# Minibinder designs against an ArpU family transcriptional regulator

Target sequence: MAVQQAELFDEIDEQATRQAVRDFFFDDGFNKRTFSHILRKAGSGDIKSPSLSADGGFGGGGGNHNEDAFIAHTEYSRALNAVYDAINNCLSEESRVILKNRFVKREQVEDVKELLHISSNKSWHKSEKFACYEFSETIETAIAKYQVEELFPTFTIMKKATA

Starting binder: SKDEKILEEMIEHYIEVGLDYIQSFLKKKKEGKGVDIKKFIKNVVEYLKNLKENVENFKFFYLD

Folding the sequences together gives this model.
């Protein structure tokens, strides 16, 4: 009951939510529960680095090692698909373009602004903020759909209750 | 292109991980160890569906 009473005064902190989404996509992979970490574990950044050293192939050891590696790879691959699903399910085409080109592909802000015909930084920040908000909603659905809750941070940040 | 080579490497890695899992299962079965065949088939089918979706997403995000 106390939690429900606090929620009557809560609203989404759009700036904090924007920052949480940006931190997820722009972290360099040093932190878990980030896009770069998911990419690496799903196969793009991690494919050849640690597993091809002395043993040739995946380990040379006992039976459950291959099953554990398979399960982990499958989970991170589902998480990657959840991110792509969430982006594709954003309702605004402008948001999908920003998330795809600026956040996933890391194209420069000025190139994405030109693609979207956005001339001012004020308009860009408004569009980026809305893109982050839409993603924060669609990713919650995708996380449940792909059963990958443990691989993601919390994106929707609530403002402190006023009472 | 560079992106096409990354896709090929991703697929090759997916196949390698999947084949290692299958070979491990077959080894356990031949050694007379207890195995769950239904769970194994379900896991392989889900893995292949996941691969198909990853390939489709890569093409859409990086090759289109």

All structures and binding outcomes described here were predicted computationally rather than measured.

## Around target S77

In the first design, D3Y+N54K was predicted to help binding. On the binder's second helix, N54 had hydrogen-bonded to target N81 and the backbone of S77. The longer lysine packed against target S77, hydrogen-bonded to it and reached the backbone of A42. Binder Y3 only grazed target K105, so the lysine seemed the likelier contributor. This design became the parent sequence.

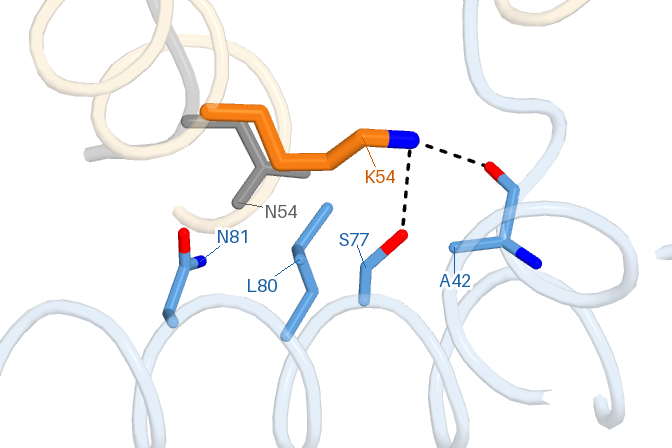
N54K near target A42, S77, L80 and N81, with the old side chain gray, the new one orange and target residues blue. Dashes in these pictures mark polar contacts in a single prediction; only those that persist from model to model count as bonds in the text.

Versus the parent sequence, E9D+L51Q was predicted to bind better. Binder position 9 made no lasting contact with either side chain. On helix 2, L51 had also been idle, whereas glutamine's amide hydrogen-bonded to target S77. That bond may have helped, as may a new salt bridge between binder K39 and target E67. Both mutations were kept.

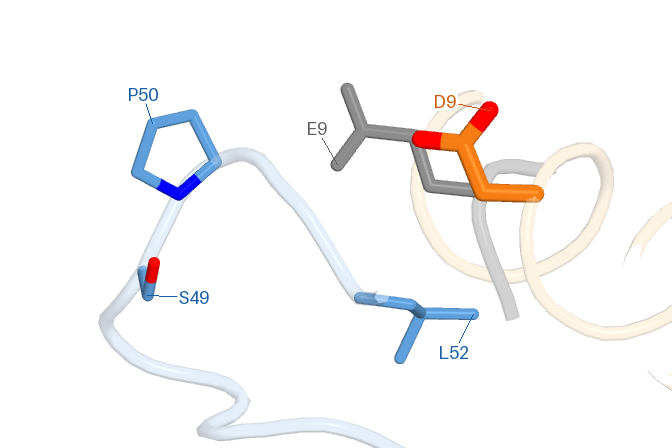
E9D, shown with target S49, P50 and L52.

## The helix faces along target F70 and H73

Predicted affinity after D20F+F58V was sharply reduced. On helix 1, D20 had sat lightly against target G62 and N64, while the phenylalanine packed against S49, P50 and L52 in a shifted pose. Binder position 58 traded a glancing contact with target I47 for one with Y84. The new ring may have drawn the binder out of place, and the design was dropped.

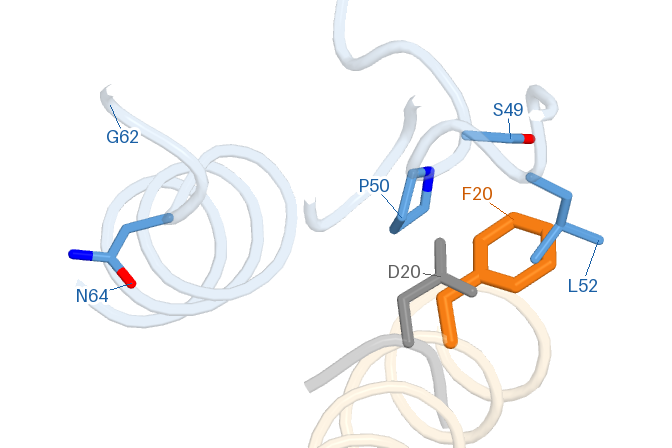
D20F with target S49, P50, L52, G62 and N64.

Variant Y47S+F60E behaved as an improved binder in the prediction. Binder Y47 had lain against target F70 and H73. Serine kept only the F70 contact, and binder Y14 returned to H73, perhaps because there was more room. Near the binder's C-terminus, F60 had bonded to target K100 through its backbone, whereas glutamate offered the lysine a complementary charge and formed a salt bridge. This became the parent sequence.

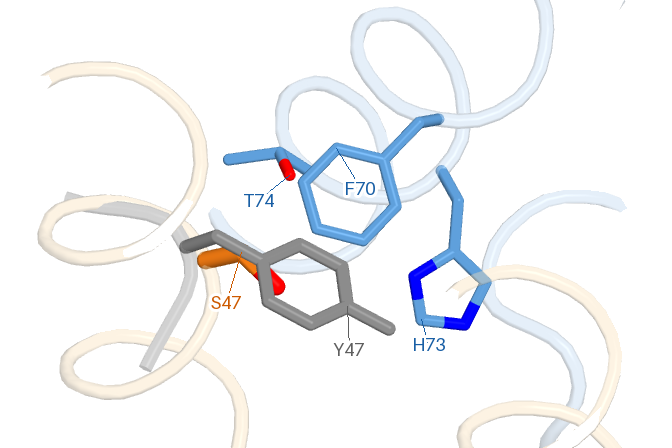
Y47S beside target F70, H73 and T74.

Put simply, Y14M+Q51P was expected to make the binder stick far less tightly. Binder Y14 had packed against target H73, which Q51 only brushed, but the variant could not be placed reliably. Proline probably disrupted helix 2, although losing the aromatic ring on helix 1 could also have mattered. Neither mutation was kept.

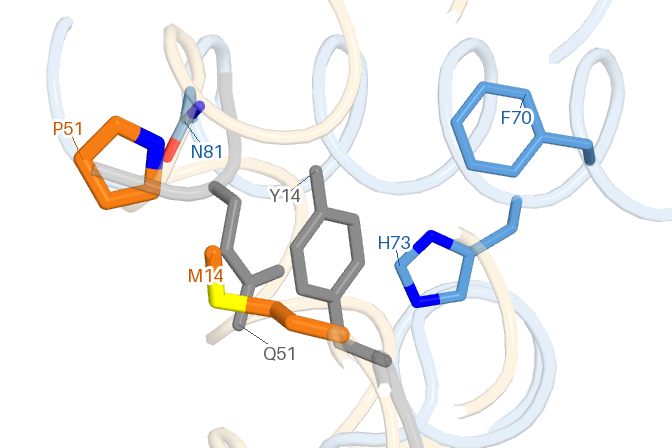
Y14M+Q51P laid onto the parent's pose, with target F70, H73 and N81.

For this binder, Y21H+K28H was predicted to hinder binding severely. Binder H21 lay against target E67 and F70 just as the tyrosine had, and H28 rested on target G63 where the lysine had skimmed N64. These contacts did not explain so large a loss. The parent sequence was retained.

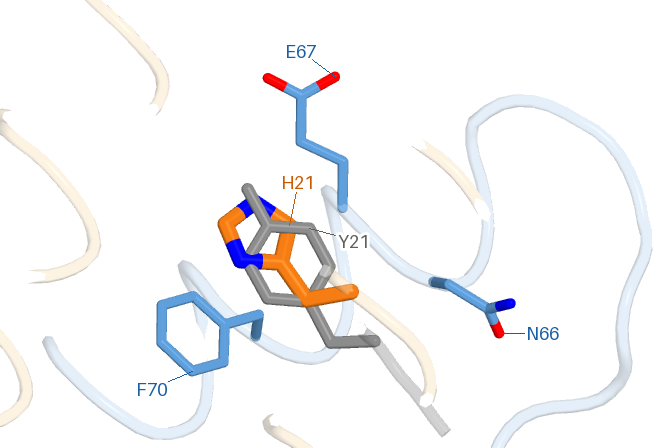
Y21H against target N66, E67 and F70.

## From target N81 to K105

H13N+F61Y was predicted to bind about as well as the parent sequence. Binder N13 kept the histidine's contact with target G43 and added a hydrogen bond to H73. Binder Y61 stayed against target Y84, I87 and K100, as F61 had, and hydrogen-bonded to N88 and, through its backbone, K105. The gains may have been offset, since binder K54 lost a bond to target H73 and binder Y62 left target V104. The design was not adopted.

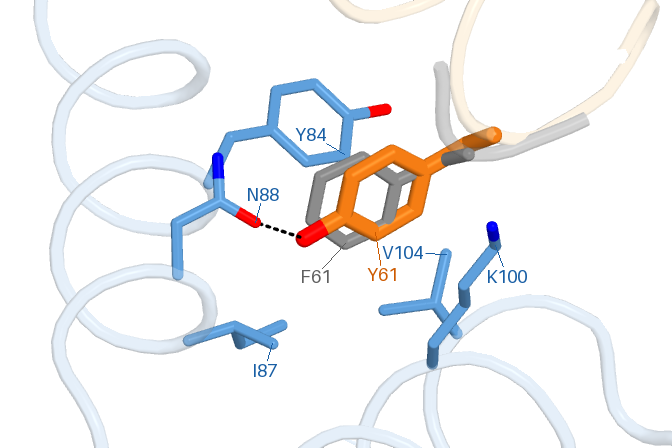
F61Y among target Y84, I87, N88, K100 and V104.

Modelled affinity after M10F+E53Y was greatly reduced. Binder M10 had rested on the target's G43–S44 loop, and binder E53 had packed against target N81 and Y146, hydrogen-bonding to the latter. No dependable pose emerged for the variant. Either site may have lacked room for a rigid ring, and both mutations were discarded.

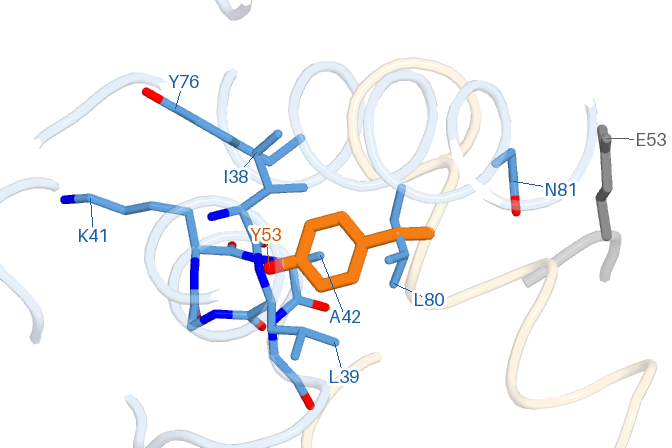
E53Y laid onto the parent's pose, with target I38 through G43, Y76, L80 and N81.

Variant D20I+Y62Q behaved as a badly compromised binder in the model. Binder I20 still touched target N66 but lacked the backbone hydrogen bond that D20 had made there. Binder Y62 had covered target V104 and K105, whereas glutamine made no lasting contact. A broad ring probably suited the valine and the lysine's hydrocarbon stem better than a flexible amide did. The parent sequence stood.

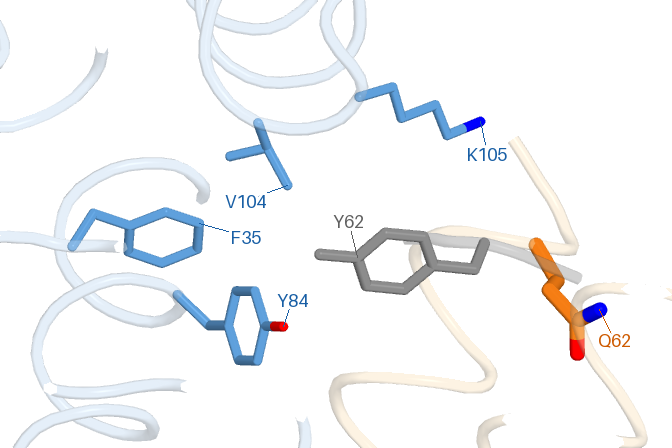
Y62Q with target F35, Y84, V104 and K105.

In plain terms, E16K+N50I was predicted to make the binder stick more tightly. Binder position 16 went from no steady contact to a marginal one with target S53. On helix 2, N50 had packed against target R78. Isoleucine spread across T74, S77 and R78 while keeping the backbone bond to N81. Its branched, nonpolar side chain plausibly fitted the carbon-rich parts of these polar residues. Both mutations were carried forward.

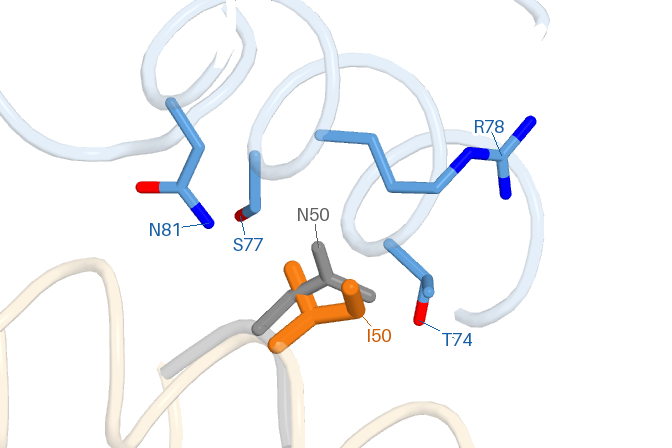
N50I against target T74, S77, R78 and N81.

## Helix 1 and the neighbouring target loop

V17W+K28H was predicted to hinder binding. Binder V17 had fitted against target F70 and H73, whereas tryptophan left F70 and extended to S49, P50 and A69. Binder position 28 exchanged a hydrogen bond to target N64 for packing on F58. The pose moved and binder Y14 lost both target F70 and H73, suggesting that the large ring displaced helix 1. The design was rejected.

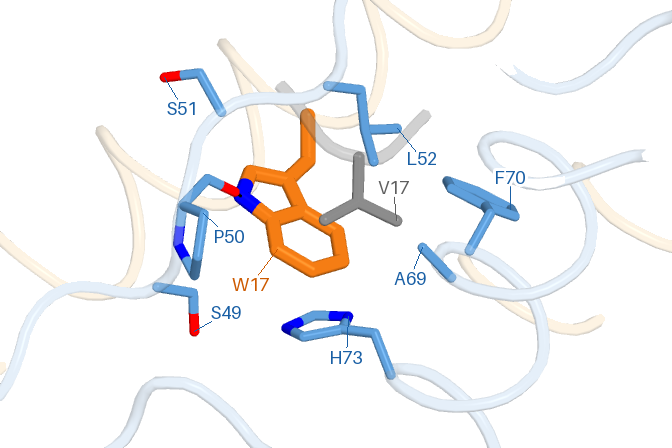
V17W with target S49 through L52, A69, F70 and H73.

Against the parent sequence, I6Y+K39R was computed to bind about equally well. Binder Y6 packed against target I47 as isoleucine had, and binder R39 preserved the lysine's salt bridge with target E67. Each replacement apparently did the same job as the original, and neither was kept.

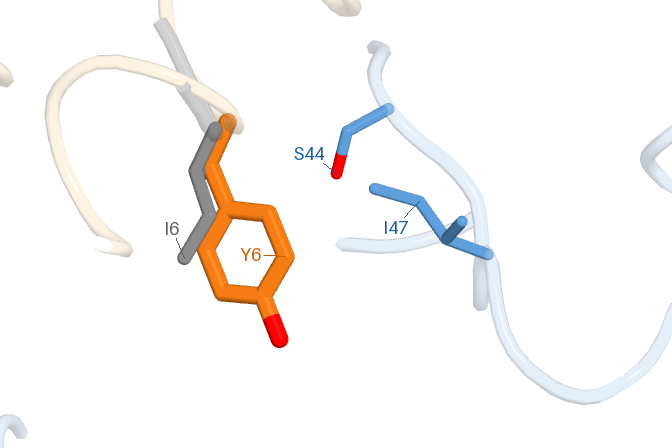
I6Y beside target S44 and I47.

## Helix 2 and its partners along the target

Predicted affinity after I50L+E53V was essentially unchanged. Binder L50 kept the isoleucine's contacts with target R78 and N81 but lost T74 and S77. Binder V53 still touched target N81, without the glutamate's hydrogen bonds to N81 and Y146. Those bonds thus seemed dispensable, although the thinner contacts did not explain the even result. The parent sequence stayed in place.

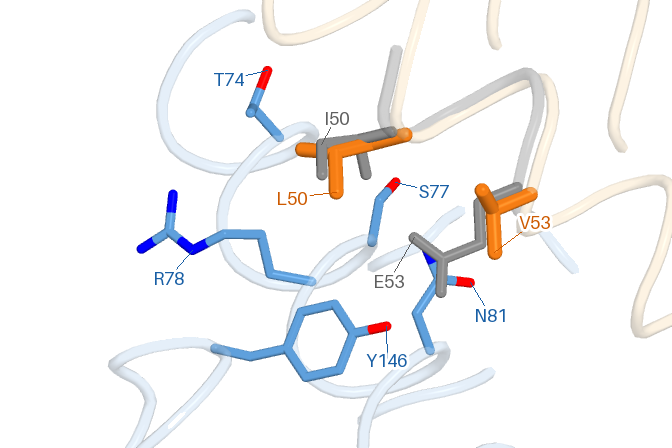
I50L+E53V with target T74, S77, R78, N81 and Y146.

Variant D20Y+Y62M behaved as a much weaker binder in the prediction. Binder Y20 gave up the aspartate's backbone bond to target N66 and lay against F58 and F70 in an altered pose. Binder M62 retained target V104 but lost the tyrosine's K105 contact and hydrogen bond to Y84. Every replacement at either position had fared badly, though always alongside another mutation, so the cause could not be separated. The design was dropped.

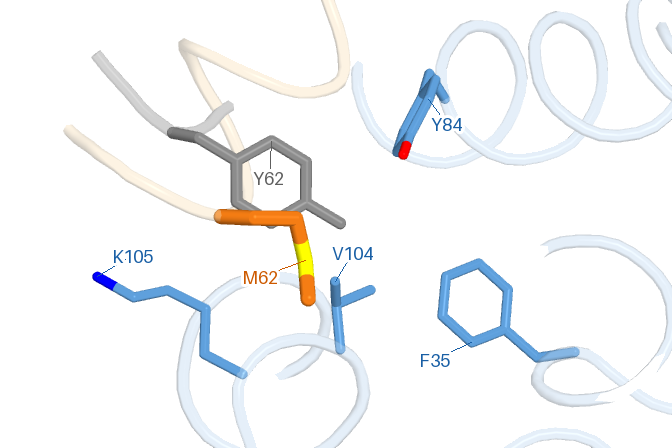
Y62M with target F35, Y84, V104 and K105.

Put simply, D9E+E60D was expected to leave the binder sticking much as before. Binder E9 just reached target I47, where aspartate had made no steady contact. Binder E60 had hydrogen-bonded to target N88 and formed a salt bridge with K100, while the shorter D60 kept only a backbone bond to K100. The salt bridge therefore appeared not to be essential. Neither mutation was adopted.

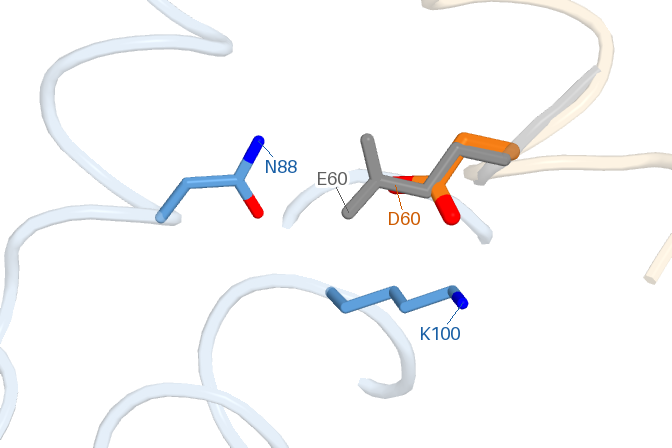
E60D near target N88 and K100.

For this binder, S47Y+K54E was predicted to hinder binding. The restored binder Y47 again covered target H73 as well as F70, and binder Y14 lost its F70 contact. Binder E54 still hydrogen-bonded to target S77 and added S44, but lost the lysine's packing on S77 and bond to the A42 backbone. Unlike lysine, a carboxylate cannot donate a hydrogen bond to a backbone carbonyl. Either that loss or crowding at position 47 could have been responsible, and the parent sequence was kept.

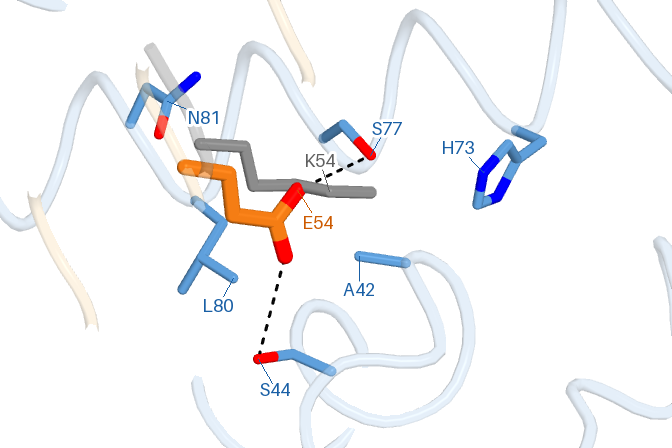
K54E with target A42, S44, H73, S77, L80 and N81.

Versus the parent sequence, Y21V+I50E was predicted to bind far worse. Binder V21 kept the tyrosine's contacts with target E67 and F70 and added N66, though with a much smaller side chain. Binder E50 gained a hydrogen bond to target N81 but lost the packing on T74 and S77, and binder K39 lost its salt bridge with target E67. Since leucine at 50 had shed the same packing without apparent cost, the new charge or the missing ring at 21 seemed a likelier cause. The design was discarded.

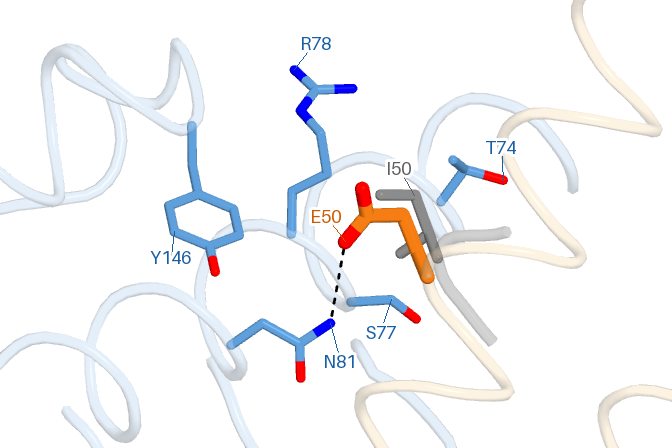
I50E with target T74, S77, R78, N81 and Y146.

## The interface as a whole

The best design combined D3Y+E9D+E16K+Y47S+N50I+L51Q+N54K+F60E. It was predicted to bind far better than the starting binder, with a confidently modelled interface.

Final sequence: SKYEKILEDMIEHYIKVGLDYIQSFLKKKKEGKGVDIKKFIKNVVESLKIQKEKVENFKEFYLD

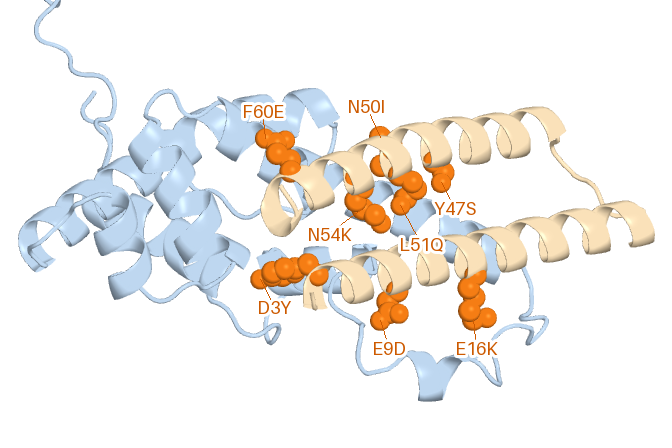
The final complex, with the target pale blue, the binder pale orange and side chains that differ from the start as orange spheres.

Because mutations came in pairs, preferences at single positions remained inferences. Around target F70 and H73, the predictions favored binder tyrosines at 14 and 21, a compact valine at 17 and a small serine at 47. They also favored aspartate at binder position 20, beside target N66, and a positive residue at 39, opposite target E67.

Along target T74 to N81, the predictions favored a nonpolar isoleucine or leucine at binder position 50, glutamine at 51, and a lysine at 54 able to reach the target's A42 backbone. Farther on, they favored aromatic rings at binder positions 61 and 62 against target Y84, I87, V104 and K105, with either acidic residue at 60 near target K100.

The changes to avoid, on these predictions, were bulky or hydrophobic replacements at binder position 20, large rings at 10, 17 or 53, histidine at 28, proline within helix 2, negative charge at 50 or 54, and loss of the tyrosines at 14, 21 or 62.